Researcher: The surface our binder covers is mostly loops, with a few strand residues and a helical arginine, on a luciferase domain-containing protein from Pseudomonadota.

The target sequence is: MNHLKNVLTDKLETMFGVQNLPSPVAGGSSLFFNGIEFAHFHNDFELDLKLTRKIISQQQLTHPTDSIFHPKRSANSQWIELRYENLEDVDKVVELVKLAIRQLPGSPPRTRK

The starting 77-residue minibinder is: MTREDLIDELDDAMEKIQYKAVRGEDFREVVAEVVRLFERFKERFGPEEALAELLELAEGLSPDVRRDAANEIARAQ

The predicted pose of the binder on its target:
């Protein structure tokens, strides 16, 4: 069950400038890129990610209708709750995190192609 | 600063309020930031549009958190 979160965080922590740090309140953790918080885990199965409205639309991502943390979320929000129930979902979340990081200051240049 | 930039900053502030509230942390400083951003939004785009955007973004707050944030905004007036 919680193995998927471990696989996800292991992959994310290999990324340049990414840290997974404990929340100031026990039981949580947040992802930082060069000191800028851009994501946080709600539980073992859900990551809230700052991604931009454009990418959210392009990737056809929608806010979960049964979210406890955000009962509703504005269509104008740049944040999206991502759930992962299998390894394919984990890989998709990793790719979305890469896109999110590219929107942040100090991200490394893209590899062409 | 563009309209979209101000919406993004308000959206980030709302996210901080909700996440702090869920963790049991004090979010009064973030409410102060919301007030400053809202005033800038009103100045640039008018009070009706600013209120509409603020209310739209506040939908991401749970009802109890939204009420507490609204009370703190009123206190800051």
């Amino acid at each position: 069950m919680n193995h998927l979160k471990n696989v996800l965080t292991d992959k994310l922590e290999t990324m340049f400038g990414v840290q997974n740090l404990p929340s100031p309140v026990a039981g949580g953790s947040s992802l930082f890129f060069n000191g800028i918080e851009f994501a946080h885990f709600h539980n073992d199965f859900e990551l809230d990610l700052k991604l931009t409205r454009k990418i959210i639309s392009q990737q056809q991502l929608t806010h979960p209708t049964d979210s406890i943390f955000h009962p509703k979320r504005s269509a104008n929000s740049q944040w999206i709750e991502l759930r992962y129930e299998n390894l394919e979902d984990v890989d998709k979340v990793v790719e979305l995190v890469k896109l999110a990081i590219r929107q942040l200051p100090g991200s490394p240049p893209r590899t062409r192609k | 600063m563009t309209r979209e930039d101000l919406i993004d900053e308000l959206d980030d502030a709302m996210e901080k309020i909700q996440y702090k509230a869920v963790r049991g942390e004090d979010f009064r400083e973030v409410v102060a930031e919301v007030v400053r951003l809202f005033e800038r939004f009103k100045e640039r785009f008018g009070p009706e549009e600013a209120l509409a955007e603020l209310l739209e973004l506040a939908e991401g707050l749970s009802p109890d958190v939204r009420r507490d944030a609204a009370n703190e905004i009123a206190r800051a007036q």

How is each variant judged?

Modeller: Against the parent sequence, meaning the best design so far. All structures and outcomes here are computed predictions, not measurements.

Researcher: Is the binder variant with D8Q and D11L a gain, a loss or neutral for binding?

Modeller: A large predicted loss. In binder helix 1, Asp8 forms a salt bridge with target Arg53, and Asp11 hydrogen-bonds to target Ser77 and Gln78. The variant cannot be placed reliably, and neither mutation can be blamed alone.

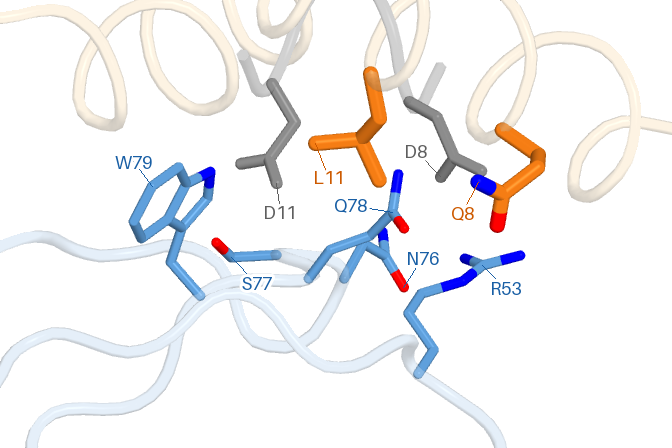
D8Q and D11L near target Arg53, Ser77 and Gln78, with old side chains gray, new ones orange and target residues blue. Dashes in these pictures mark polar contacts in a single prediction; the text counts only contacts that most of the models share.

Researcher: Does Y19M improve, impair or maintain binding?

Modeller: It likely maintains it. Methionine rests against target His40 as the helix 1 tyrosine does, which may suffice here. Binder Glu59 loses its salt bridge to target Lys72, and the parent sequence stays.

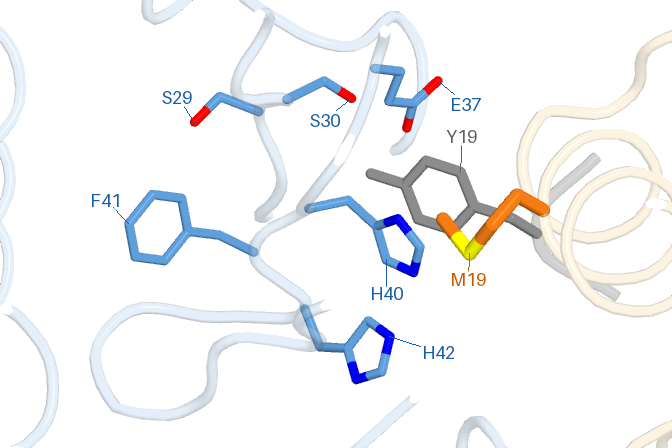
Y19M beside target His40 and His42.

Researcher: Do D8N and L57Y make a better or a worse binder?

Modeller: A better one, as modelled, and both enter the parent sequence. Asn8 trades the salt bridge to target Arg53 for a hydrogen bond. In helix 3, Leu57 only grazes target Ser74 and Asn76, whereas Tyr57 lies against both and hydrogen-bonds to Arg53 and the Asn76 backbone. Either mutation could be responsible.

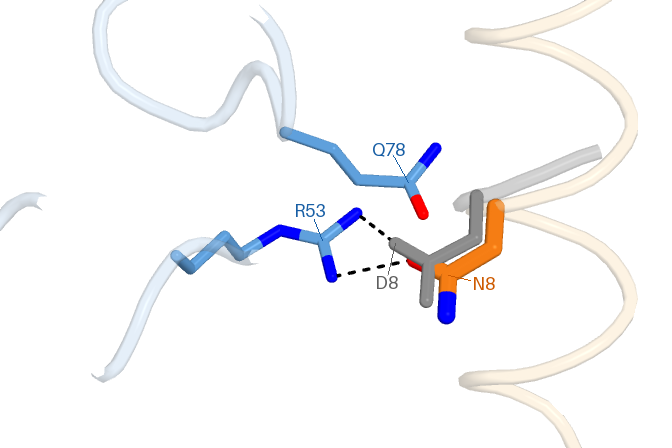
D8N beside target Arg53 and Gln78.

Researcher: Do N8T and E56L tend to improve or spoil binding?

Modeller: They are predicted to spoil it badly, leaving no dependable bound arrangement. Leucine cannot reproduce Glu56's side-chain hydrogen bonds to target Ser74 and Asn76, and branched threonine may fit poorly by target Gln78, but their effects cannot be separated.

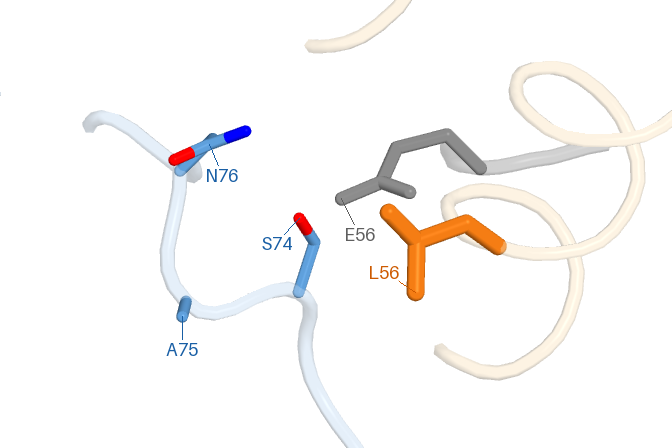
E56L beside target Ser74 and Asn76.

Researcher: Would the binder bind better or worse after N8Y?

Modeller: Far worse, by prediction, with no trustworthy placement. Asn8 hydrogen-bonds to target Arg53 and nestles against Gln78, where an aromatic ring is probably too bulky.

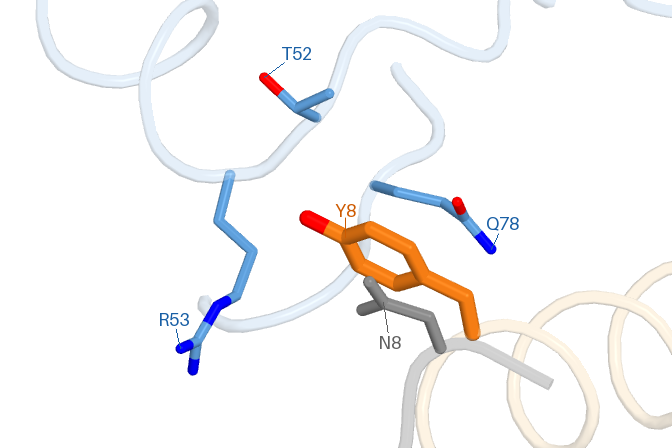
N8Y beside target Arg53 and Gln78.

Researcher: Is Y57N likely to make the binder stickier?

Modeller: No, it is expected to be less sticky. Asn57 keeps none of tyrosine's steady contacts with target Arg53, Ser74 and Asn76, presumably for lack of reach. Binder Glu56 also loses its hydrogen bond to Asn76.

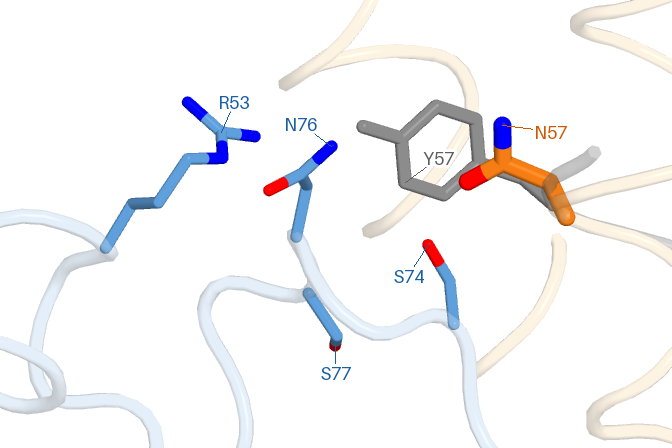
Y57N near target Arg53, Ser74 and Asn76.

Researcher: Is E59W a gain, a loss or neutral?

Modeller: A predicted loss. Glu59 in helix 3 lies against target Lys72, which tryptophan hardly meets, so the acid may suit that positive neighbour better. Binder Glu15 also loses its hydrogen bond to target His40.

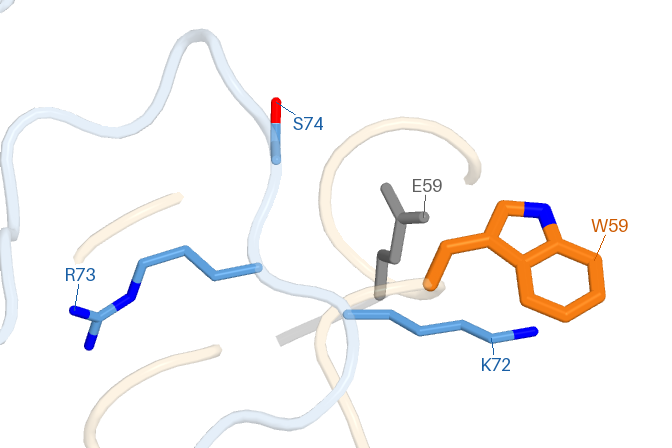
E59W near target Lys72 and Arg73.

Researcher: Do N8Y and D12T together improve, impair or maintain binding?

Modeller: They impair it severely in the prediction, which settles on no clear complex. The pair removes Asp12, which forms a salt bridge with target Lys50 and hydrogen-bonds to Gln78 and Trp79. Since N8Y alone is already very damaging, the cost of D12T is unknown.

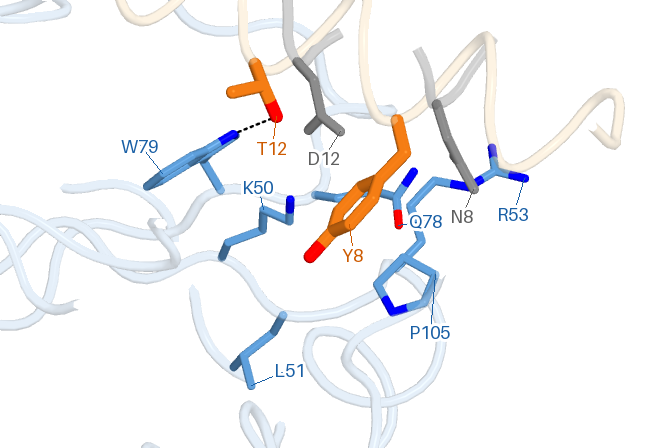
N8Y and D12T near target Lys50, Arg53, Gln78 and Trp79.

Researcher: Does E15N turn this into a better or a worse binder?

Modeller: A far better one, as computed, and it joins the parent sequence. Glu15 in helix 1 forms a salt bridge with target Arg73 but sits close to the target's negative Asp48. Neutral Asn15 hydrogen-bonds to Arg73 and fits against target His70 and Trp79, plausibly easing the repulsion. Binder Lys16 and Lys20 also gain contact with target Val25, and binder Tyr19 with target His42.

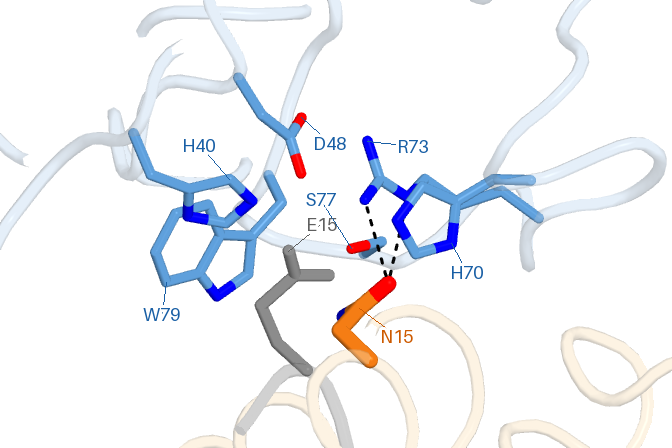
E15N among target Asp48, His70, Arg73 and Trp79.

Researcher: Does N15E with E56N tend to improve or spoil binding?

Modeller: It is expected to spoil it greatly. Glu15 regains the salt bridge to target Arg73 but again approaches Asp48, while Asn56 bonds to target Ser74 and no longer to Asn76. Renewed repulsion would fit the E15N result, though E56N may contribute.

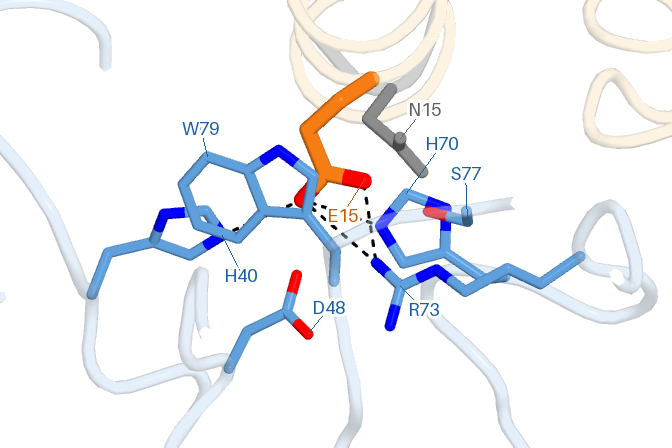
N15E among target His40, Asp48 and Arg73.

Researcher: Would binding be better or worse after Y57D?

Modeller: Much worse, as modelled, with no reliable docking. As with asparagine, a short side chain probably cannot replace the ring lying along target Ser74 and Asn76, even with a charge opposite to target Arg53.

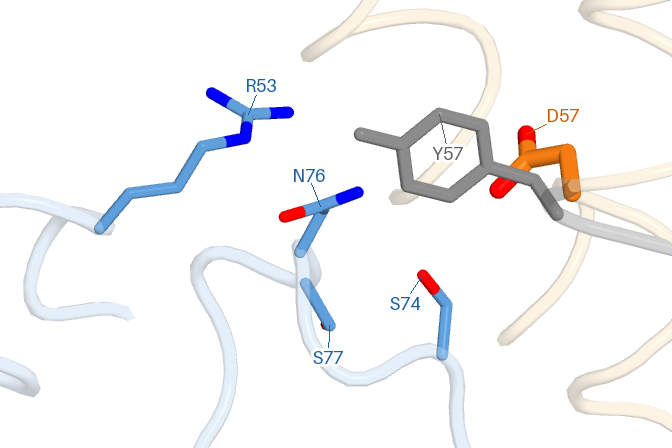
D57 of the Y57D variant, overlaid on the parent's pose near target Arg53, Ser74 and Asn76.

Researcher: Is Y19L likely to make the binder stickier?

Modeller: No, far less sticky by prediction, and its placement is uncertain. Tyr19 now touches target Ala26, His40, His42 and Phe69 and hydrogen-bonds to the Gly27 backbone. Leucine probably cannot span that patch. Methionine's tolerance comes from the starting design, where this position does less.

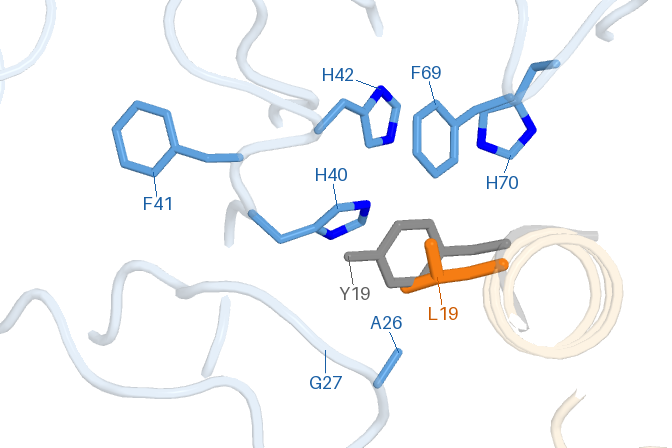
Y19L overlaid on the parent's pose near target Gly27, His40, His42 and Phe69.

Researcher: How would you label K20R: gain, loss or neutral?

Modeller: Neutral, as computed, so Lys20 stays. Both long, positive residues lean from helix 1 onto target Val25 and hydrogen-bond to its backbone.

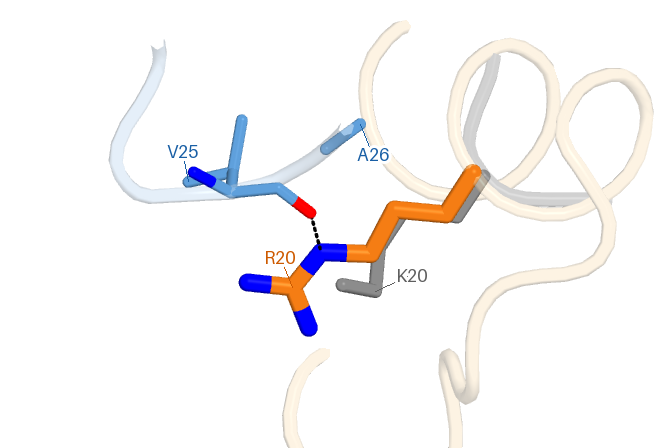
K20R beside target Val25 and Ala26.

Researcher: Would you estimate that E56D improves, impairs or maintains binding?

Modeller: It is predicted to impair it heavily, with no convincing complex. Aspartate keeps the charge but is one carbon shorter, which might misplace the group that hydrogen-bonds to target Ser74 and Asn76.

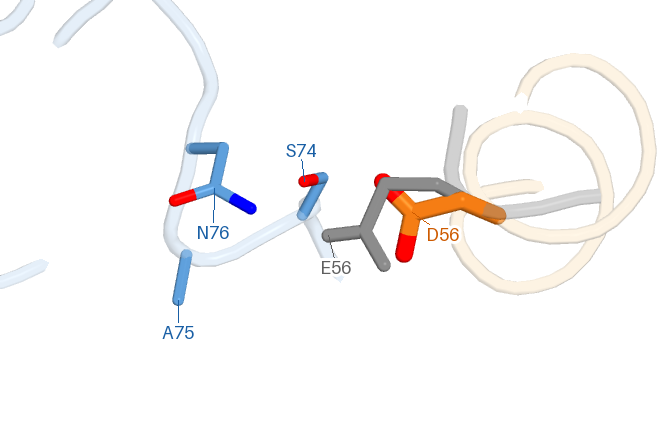
E56D overlaid on the parent's pose near target Ser74 and Asn76.

Researcher: Does N15Y give a better or a worse binder?

Modeller: A much worse one in the model, without a credible bound position. Tyrosine likely crowds the space that compact Asn15 occupies among target His70, Arg73 and Trp79.

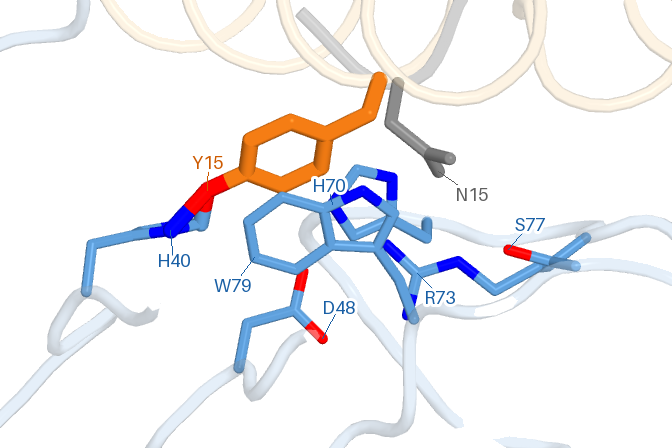
N15Y among target His70, Arg73 and Trp79.

Researcher: Does E56T tend to improve or spoil binding?

Modeller: Neither, the prediction suggests, so Glu56 stays. Threonine only brushes target Ser74 and Asn76, and binder Tyr57 loses its packing against Ser74, while binder Pro63 gains contact with target Lys72. Glu56's hydrogen bonds thus seem dispensable, and losing them does not explain the E56D result.

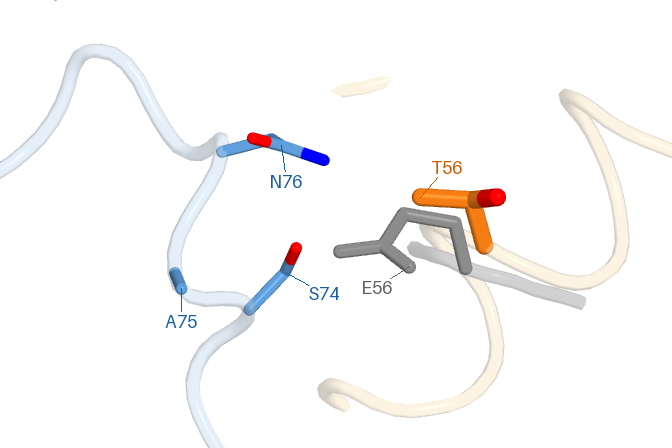
E56T beside target Ser74 and Asn76.

Researcher: Would the binder bind better or worse after R23E?

Modeller: Better, as predicted, and the parent sequence takes it on. At the end of helix 1, Arg23 contacts target Gly27 and Phe69, whereas Glu23 contacts Ala26 and Phe69. Binder Tyr19 also reaches target Val25. No new salt bridge appears, so a closer fit to this loop may be the reason.

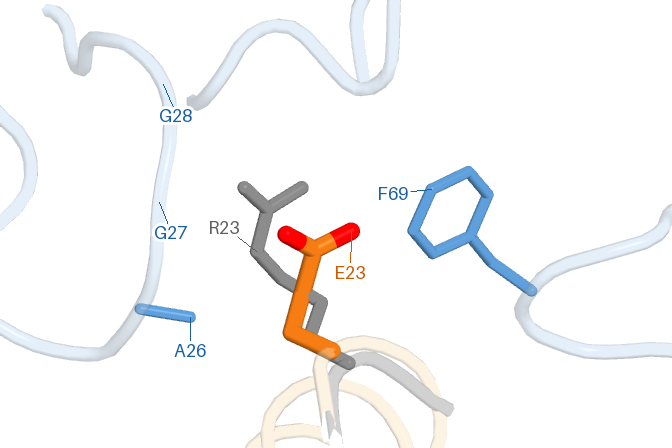
R23E near target Ala26, Gly27 and Phe69.

Researcher: Are N8Q and Y19E likely to make the binder stickier?

Modeller: No, it is expected to be far less sticky, with no well-defined pose. Glutamine lengthens the side chain by target Arg53 and Gln78, while glutamate puts a charge where Tyr19's ring covers target Val25, His40 and Phe69. Either or both could be at fault.

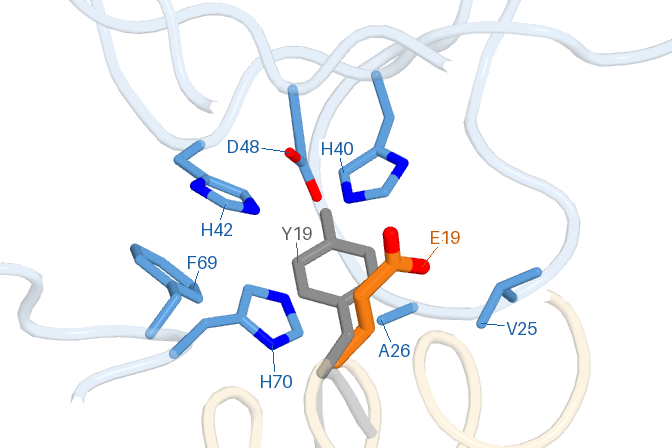
Y19E overlaid on the parent's pose near target Val25, His40, His42 and Phe69.

Researcher: Which design comes out best overall?

Modeller: The one carrying D8N, E15N, R23E and L57Y, predicted to bind far better than the start, with a confidently modelled interface.

Its sequence is: MTREDLINELDDAMNKIQYKAVEGEDFREVVAEVVRLFERFKERFGPEEALAELLEYAEGLSPDVRRDAANEIARAQ

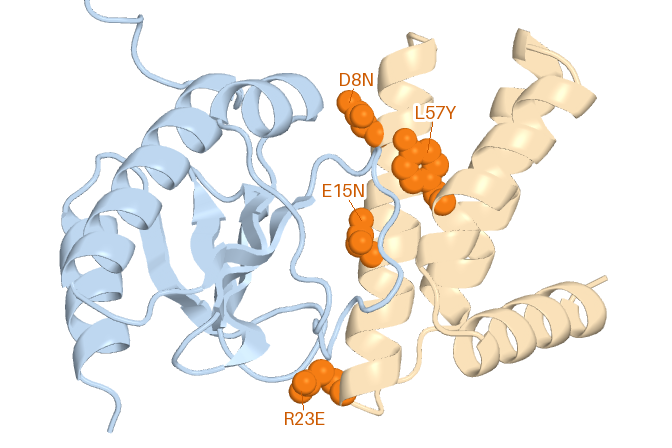
The final complex, with the target pale blue, the binder pale orange and side chains that differ from the start as orange spheres.

Researcher: What does this target want from a binder?

Modeller: The predictions favor an interface carried mainly by helix 1. Its early turns offer short polar side chains: Asn8 for target Arg53 and Gln78, Asp11 for Ser77, and Asp12 for Lys50, though neither aspartate is varied alone. Binder position 15 does best with a small, neutral hydrogen-bonding residue. Farther along, Tyr19 spreads over the target's His40 and Phe69 patch, while Lys20 or Arg20, with Glu23, meets the target's Val25 loop. On helix 3, Tyr57 supplies a ring against target Ser74 and Asn76.

In the binder, the predictions disfavor aromatic bulk at 8, 15 and 59, an acid at 15 near target Asp48, leucine at 19, short polar residues at 57, and aspartate at 56, even though threonine is tolerated there.